Designing a minibinder against a sigma-70 factor

The target is a bacterial RNA polymerase sigma factor of the sigma-70 family.

Target sequence: MNKGLDKYLEEIGKAKLLTIDEELELVKAVQQKGTDCDEMKQLEKASARFVVSVANQYKDKGLTLMELVDAGMVGLRRAAMKYDLKTDFKFIAYAVWWIRQAIIQAIEEKK

Starting binder sequence: GERKYYVSVFLRDEYGVMLMGEEIATEDEVEDVARELFDEVKRDHPDAEVEVAAQPIDEDDEDNGKIRFYKYEQ

Computed backbone of the complex, before any changes:
Amino acid sequence: MNKGLDKYLEEIGKAKLLTIDEELELVKAVQQKGTDCDEMKQLEKASARFVVSVANQYKDKGLTLMELVDAGMVGLRRAAMKYDLKTDFKFIAYAVWWIRQAIIQAIEEKK
Amino acid sequence: GERKYYVSVFLRDEYGVMLMGEEIATEDEVEDVARELFDEVKRDHPDAEVEVAAQPIDEDDEDNGKIRFYKYEQ
Repeated sequence: MNKGLDKYLEEIGKAKLLTIDEELELVKAVQQKGTDCDEMKQLEKASARFVVSVANQYKDKGLTLMELVDAGMVGLRRAAMKYDLKTDFKFIAYAVWWIRQAIIQAIEEKK
Repeated sequence: GERKYYVSVFLRDEYGVMLMGEEIATEDEVEDVARELFDEVKRDHPDAEVEVAAQPIDEDDEDNGKIRFYKYEQ
């Protein structure tokens, strides 16, 4: 029943926990290179559990959990490019707004 | 109309941060909703650090400076 999803959840549970400094270095690299880079893949992997948790708030609204997660990753990529490296806010706190908006947009586009 | 907020509760454990729930609230409701969300999640996860934040729904996408964090006694 949850075979593909269970495997995905298991893999993201094994993701390396980033320090704040490591997270910031990945975001900096993404801003320099664009989102098509290894650093973005690393950031997505490290953030996947968080993105799943946001996506889960929107289950039962017409998209599967994986579709919601995919949409949330679009939001994460936009957050990475727009985050102000000089701000006092942690990246993940900034990112939740972009993740939520991307998920909401994907839900509305399905209608 | 009255300004509305996402009120979001986050759990931090050894694997990182998770969003555990969220509600939409007006300015007058935010503090009560924040307390309720904190209490609910803390009851279910007494050993985890729990934080609540409120963010205006109709803000520009780049105005993260208006996020309010509510830190309660753990």

All structures and outcomes here are computed, with each modelled complex judged at its interface, and none has been measured.

1. What does Val17→Pro/Glu51→Asp/Glu59→Ala do to the starting binder? Val17, on the second strand, rests against target Phe50. Glu51, on the third, has no lasting partner, and loop residue Glu59 grazes target Trp97. Prediction: The mutant binds more tightly and becomes the parent sequence. Pro17 touches target Phe50 and Ile92, Asp51 forms a salt bridge with target Lys90, and Ala59 lies against Trp97. The binder's Phe10 also reaches target Ile92, Ala93 and Val96. Better nonpolar packing and charge pairing could both contribute.

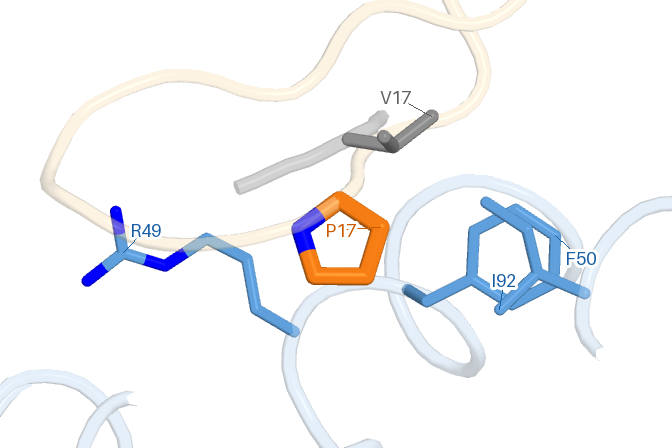
Val17→Pro beside target Arg49, Phe50 and Ile92, with the old side chain gray, the new one orange and target residues blue. Each close-up shows one of several predicted models, with close polar atoms joined by dashes; the description keeps to bonds found in a majority of the models.

2. How does Phe10→His/Glu49→Lys/Phe69→Trp compare? Phe10, on the first strand, covers target Phe50, Ile92, Ala93 and Val96. Glu49 pairs with target Lys90, and Phe69, on the fourth strand, meets target Phe89, Lys90 and Ala93. Prediction: Predicted affinity falls. His10 keeps only Phe50 and Ala93, Trp69 trades Ala93 for target Asp88, and Lys49 brings a positive charge near Lys90. Repulsion and a polar ring on a nonpolar patch are both plausible causes.

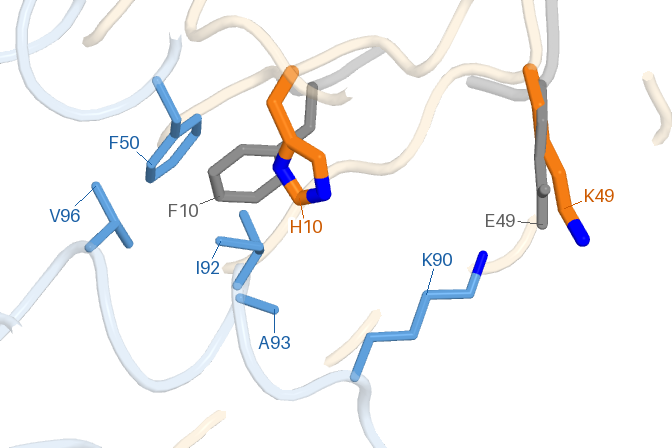
Phe10→His and Glu49→Lys with target Phe50, Lys90, Ile92, Ala93 and Val96.

3. What about Phe10→Val/Arg12→Leu/Glu22→Gln? Near Phe10 and its nonpolar patch, Arg12 forms a salt bridge with target Glu23 but also sits close to the like-charged target Lys90. Glu22 pairs with target Arg100. Prediction: This mutant comes out behind. Val10 reaches only target Phe50, Leu12 finds no stable partner, and Gln22 hydrogen-bonds to Arg100 without a complementary charge. Thinner packing and lost charge pairs may share the blame.

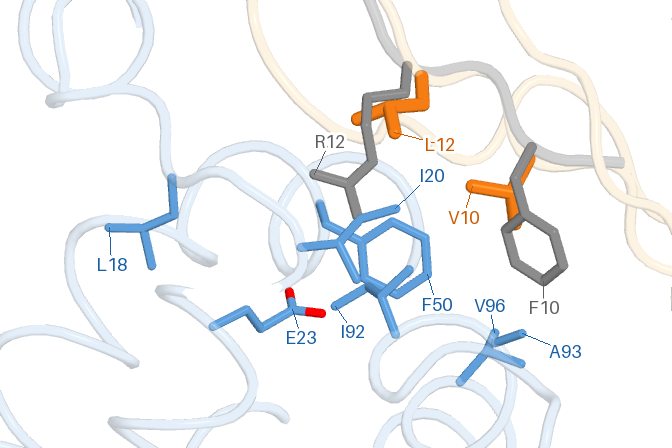
Phe10→Val and Arg12→Leu near target Ile20, Glu23, Phe50, Ile92, Ala93 and Val96.

4. Does Asp13→Asn/Ala59→Gly/Phe69→Met shift the balance? Loop residue Asp13 brushes target Leu17, Ala59 lies on target Trp97, and Phe69 contacts target Phe89, Lys90 and Ala93. Prediction: Binding is about the same, and the parent sequence stays. Asn13 has no regular contact and Gly59 hardly reaches Trp97. Met69 retains Phe89 and Ala93, so a flexible nonpolar chain seems able to stand in for the ring.

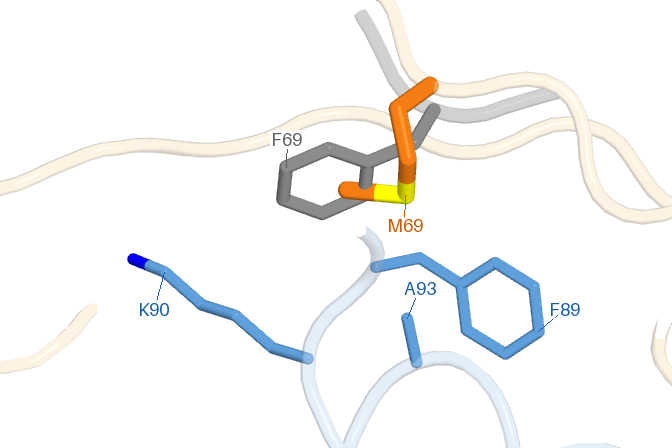
Phe69→Met beside target Phe89, Lys90 and Ala93.

5. What happens with Asp51→Tyr/Asp61→Ile/Phe69→Ser? Asp51 pairs with target Lys90, Asp61 in the second helix touches target Trp98, and Phe69 sits against target Phe89, Lys90 and Ala93. Prediction: Computed affinity holds level. Tyr51 leans on Lys90 and target Ile92, Ile61 loses touch with the target, and Ser69 just skims Phe89. The tyrosine's packing may offset the losses, or those contacts may be worth little.

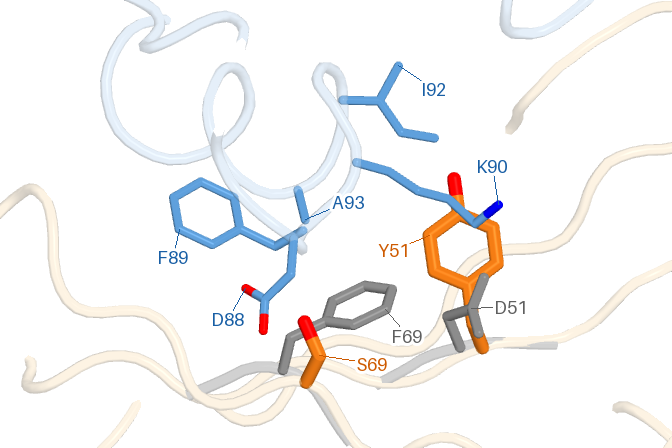
Phe69→Ser and Asp51→Tyr with target Asp88, Phe89, Lys90, Ile92 and Ala93.

6. How does Tyr6→Arg/Phe10→His/Gly21→Arg fare? Tyr6, on the first strand, lies against target Arg100. Phe10 covers the patch around target Phe50, and Gly21 is at the edge of contact with target Gln57. Prediction: The mutant is predicted to bind more weakly. Arg6 still touches Arg100, now with a like charge, while His10 loses target Val96 and Arg21 settles on nothing. The binder's Asn64 and Ile67 also leave target Tyr94 and Phe89. Repulsion and poorer packing probably both count.

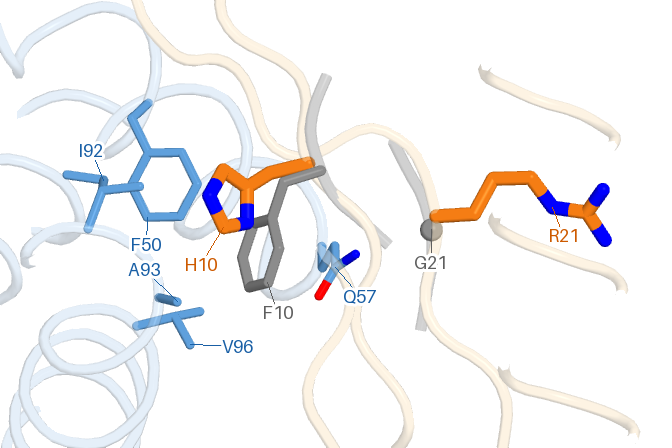
Phe10→His and Gly21→Arg with target Phe50, Gln57, Ile92, Ala93 and Val96.

7. What does Leu19→Ser do alone? On the second strand, Leu19 touches target Val54 and hydrogen-bonds through its backbone to target Ser53. Prediction: There is no clear change. Ser19 keeps the backbone bond and gives up Val54, but touches target Phe50 and Ser53 and hydrogen-bonds to target Gln57. The binder's Glu22 adds a hydrogen bond to target Tyr58. The gains appear to balance the lost packing.

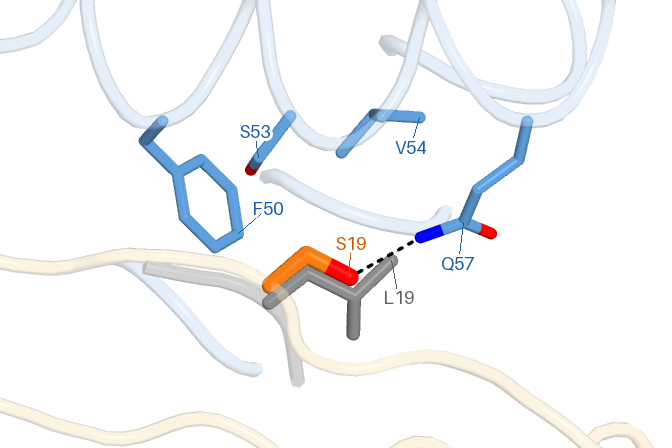
Leu19→Ser among target Phe50, Ser53, Val54 and Gln57.

8. Where does Arg12→Val/Glu14→Asp/Pro17→Ile land? Arg12 pairs with target Glu23, loop residue Glu14 grazes target Leu17, and Pro17 sits on target Phe50 and Ile92. Prediction: It lands behind the parent sequence. Asp14 and Ile17 keep their predecessors' partners, but Val12 has none. The binder's Phe10 slips off target Ile92 and Ala93, and its Glu49 separates from target Lys90. The lost salt bridges and looser packing offer a likely explanation.

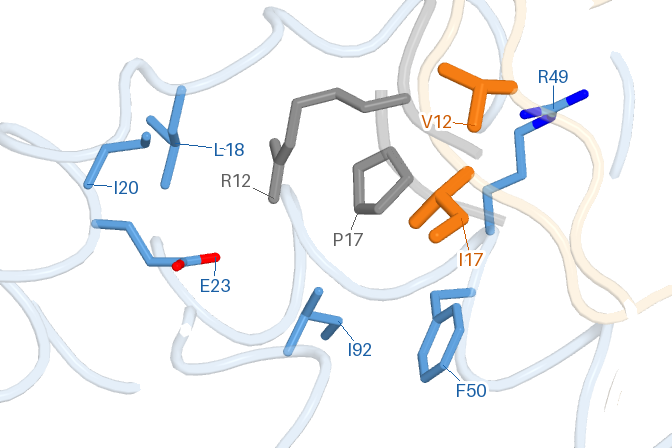
Pro17→Ile and Arg12→Val near target Ile20, Glu23, Arg49, Phe50 and Ile92.

9. What follows from Tyr6→Ile/Tyr15→Trp/Asp51→Glu? Tyr6 rests on target Arg100, loop residue Tyr15 rests on target Arg49, and Asp51 pairs with target Lys90. Prediction: Modelled affinity drops. The substituted residues do not explain why, since all keep their partners and Trp15 adds a backbone hydrogen bond to Arg49. The cost may lie elsewhere, as the binder's Phe10 loses target Ile92 and Ala93 and its Phe69 loses Lys90.

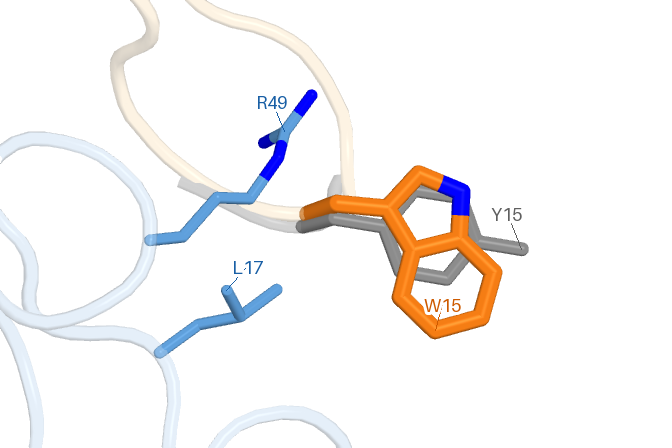
Tyr15→Trp beside target Leu17 and Arg49.

10. How about Arg12→Trp/Glu14→Lys/Glu22→Pro? Arg12 and Glu22 form salt bridges with target Glu23 and Arg100 respectively, while Glu14 brushes target Leu17. Prediction: Weaker binding is expected. Trp12 lies on target Lys90 and Ile92, Lys14 remains marginal, and Pro22 touches target Gln57. The new packing apparently fails to repay the lost salt bridges, and proline may strain the second strand here.

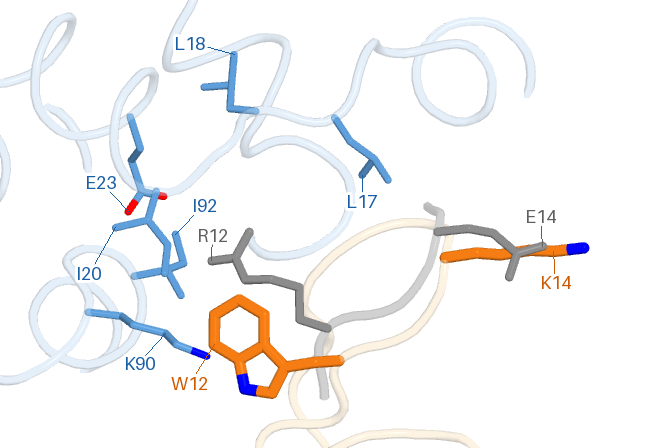
Arg12→Trp and Glu14→Lys near target Leu17, Ile20, Glu23, Lys90 and Ile92.

11. What is the effect of Met18→Thr/Gly21→His/Asp51→Trp? Met18, on the second strand, spans target Arg49 and Ser53. Gly21 skims target Gln57, and Asp51 pairs with target Lys90. Prediction: The mutant comes out roughly even. Thr18 keeps only Ser53, His21 stays peripheral, and Trp51 merely grazes target Ala93. New hydrogen bonds from the binder's Glu22 and Gln55 to target Tyr58 and Arg100 may compensate for these losses and for Phe10 leaving target Ile92 and Ala93.

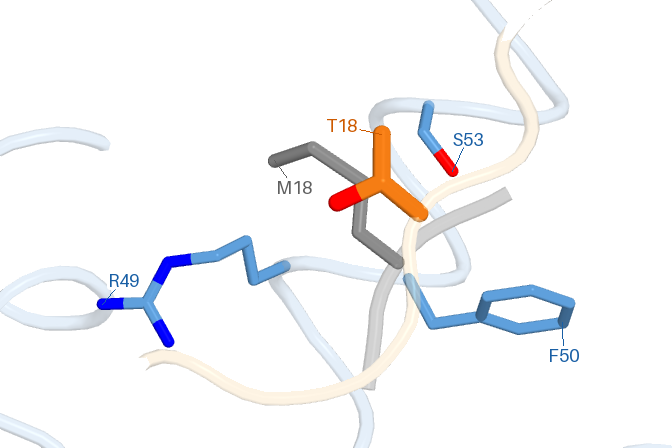
Met18→Thr beside target Arg49, Phe50 and Ser53.

12. What does Ser8→Asp/Glu22→Tyr/Asp60→Thr bring? Target Arg100 has a hydrogen bond with Ser8, on the first strand, and a salt bridge with Glu22. Loop residue Asp60 brushes target Trp97. Prediction: Predicted affinity rises, and this becomes the parent sequence. Asp8 takes over the salt bridge, Tyr22 lightly touches target Gln57, Tyr58 and Arg100, and Thr60 has no stable contact. Position 8 may be the better place for the acid. Unlike the earlier mutants that removed Glu22, this one leaves Arg100 a charged partner, though no substitution is isolated.

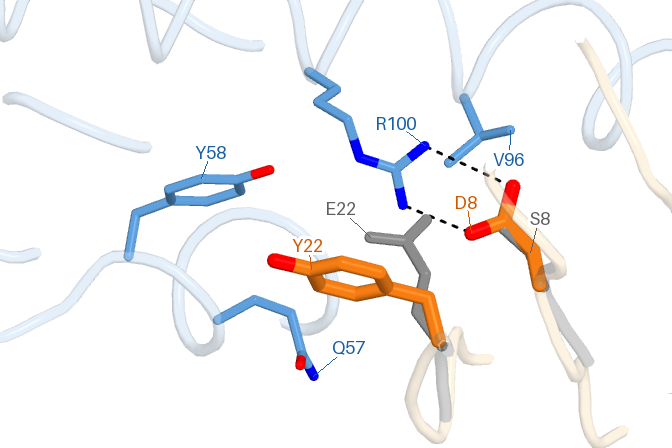
Glu22→Tyr and Ser8→Asp with target Gln57, Tyr58, Val96 and Arg100.

13. How does Leu19→His/Glu49→Val/Ala59→Glu perform? Leu19 contacts target Ser53 and Val54, Glu49 pairs with target Lys90, and Ala59 lies on target Trp97. Prediction: Binding is essentially unchanged. His19 keeps its predecessor's contacts, adds target Phe50 and Val96, and hydrogen-bonds to target Gln57. Glu59 stays on Trp97 and hydrogen-bonds to target Gln101, while Val49 has no partner. Gains and losses may cancel.

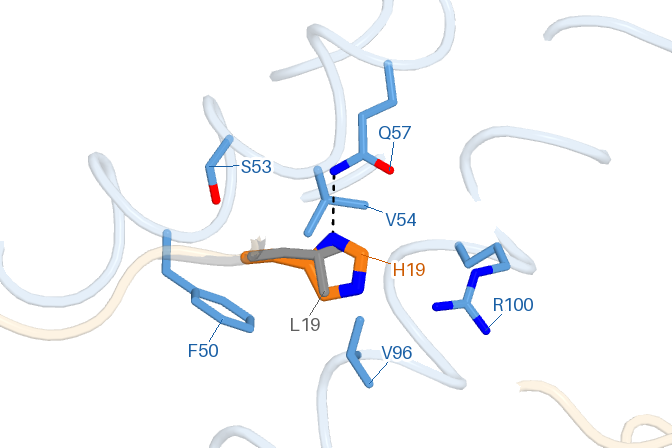
Leu19→His with target Phe50, Ser53, Val54, Gln57, Val96 and Arg100.

14. What does Phe10→Leu do by itself? In the current parent sequence, Phe10 touches target Phe50 and Val96. Prediction: Neither sequence has a clear edge, so Phe10 stays. Leu10 contacts Phe50 and target Ala93, while the binder's Asp8 picks up Val96. Since the histidine and valine mutants fell behind, albeit with other substitutions, nonpolar bulk may matter more here than aromaticity.

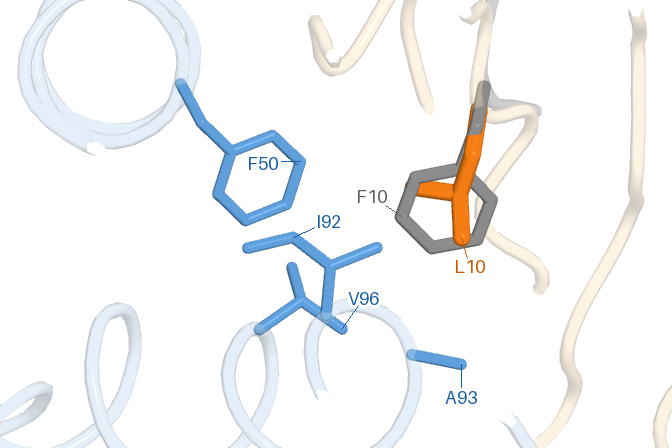
Phe10→Leu against target Phe50, Ile92, Ala93 and Val96.

15. Does the extra methylene of Asp61→Glu matter? Asp61, in the second helix, now forms a salt bridge with target Lys82. Prediction: The mutant is predicted to bind more tightly and takes over as the parent sequence. Glu61 keeps the bridge and also lies against Lys82 and target Trp97 and Trp98, so the longer chain probably adds packing without sacrificing charge. Farther away, the binder's Pro17 gains a backbone hydrogen bond with target Phe50, and its Arg12 moves from target Lys90 to Ile20 and Glu23.

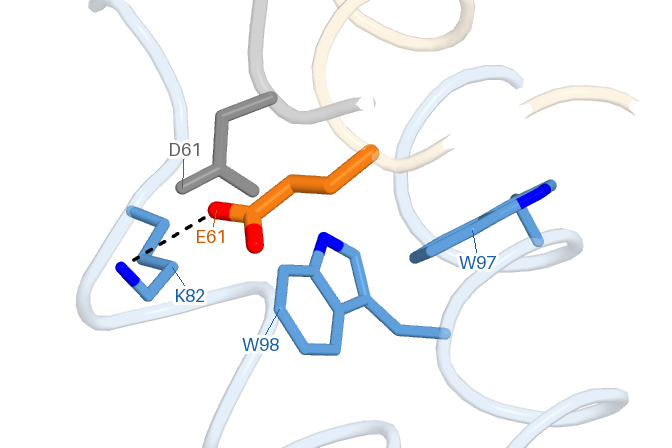
Asp61→Glu beside target Lys82, Trp97 and Trp98.

16. And Leu19→His on its own? Leu19 now touches target Phe50 and Val54, with its backbone bonded to target Ser53. Prediction: It comes out behind. His19 preserves these contacts and hydrogen-bonds to target Gln57, so the local picture does not explain the drop. Indirect losses might: the binder's Pro17 and Asn64 lose hydrogen bonds to the backbone of target Phe50 and Tyr94, and its Ile67 leaves target Ala93. In mutant 13, a different background may have masked this cost.

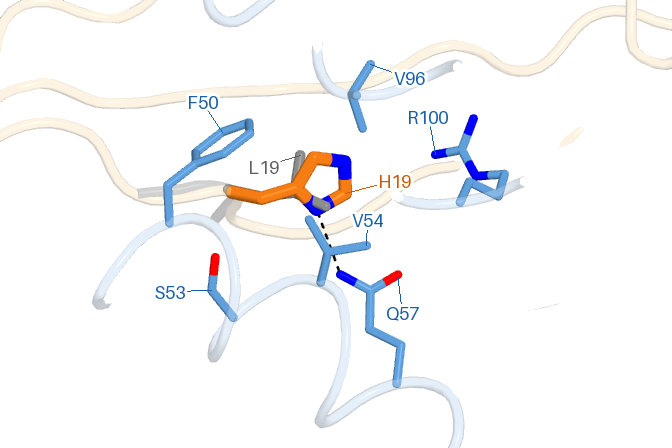
Leu19→His among target Phe50, Ser53, Val54, Gln57, Val96 and Arg100.

The best design overall is mutant 15, which carries Ser8→Asp/Val17→Pro/Glu22→Tyr/Glu51→Asp/Glu59→Ala/Asp60→Thr/Asp61→Glu. It comes out far ahead of the starting binder in the prediction, and its interface is modelled with confidence.

Final binder sequence: GERKYYVDVFLRDEYGPMLMGYEIATEDEVEDVARELFDEVKRDHPDAEVDVAAQPIDATEEDNGKIRFYKYEQ

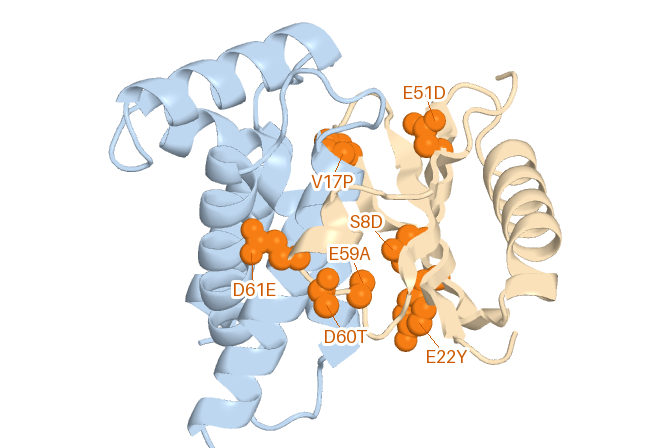
The whole final complex, with the target pale blue, the binder pale orange and side chains that differ from the start as orange spheres.

What does this target want? The predictions favor nonpolar cover for target Phe50, Ile92, Ala93 and Val96, with phenylalanine or leucine at binder position 10 and proline at 17. Binder residues 16, 17 and 19 add backbone hydrogen bonds to target Arg49, Phe50 and Ser53. The binder's Gln55, Asn64 and Ile67 extend the packing over target Phe89, Tyr94 and Trp97.

Around that core, the predictions favor complementary charges: binder Asp8 for target Arg100, binder Arg12 for target Glu23, and binder Glu61 for target Lys82, long enough to rest on Trp97 and Trp98 too. Acids at binder positions 49 and 51 suit target Lys90, although either can be lost in a mutant that holds level. Positions 59 and 69 also seem fairly tolerant.

The predictions argue against positive charges facing target Lys90 or Arg100, histidine or valine at binder position 10, nonpolar replacements for binder Arg12, and leaving Arg100 without an acid. These warnings come from combined substitutions and remain tentative. Only histidine at binder position 19 is predicted to weaken binding on its own, despite its added hydrogen bond.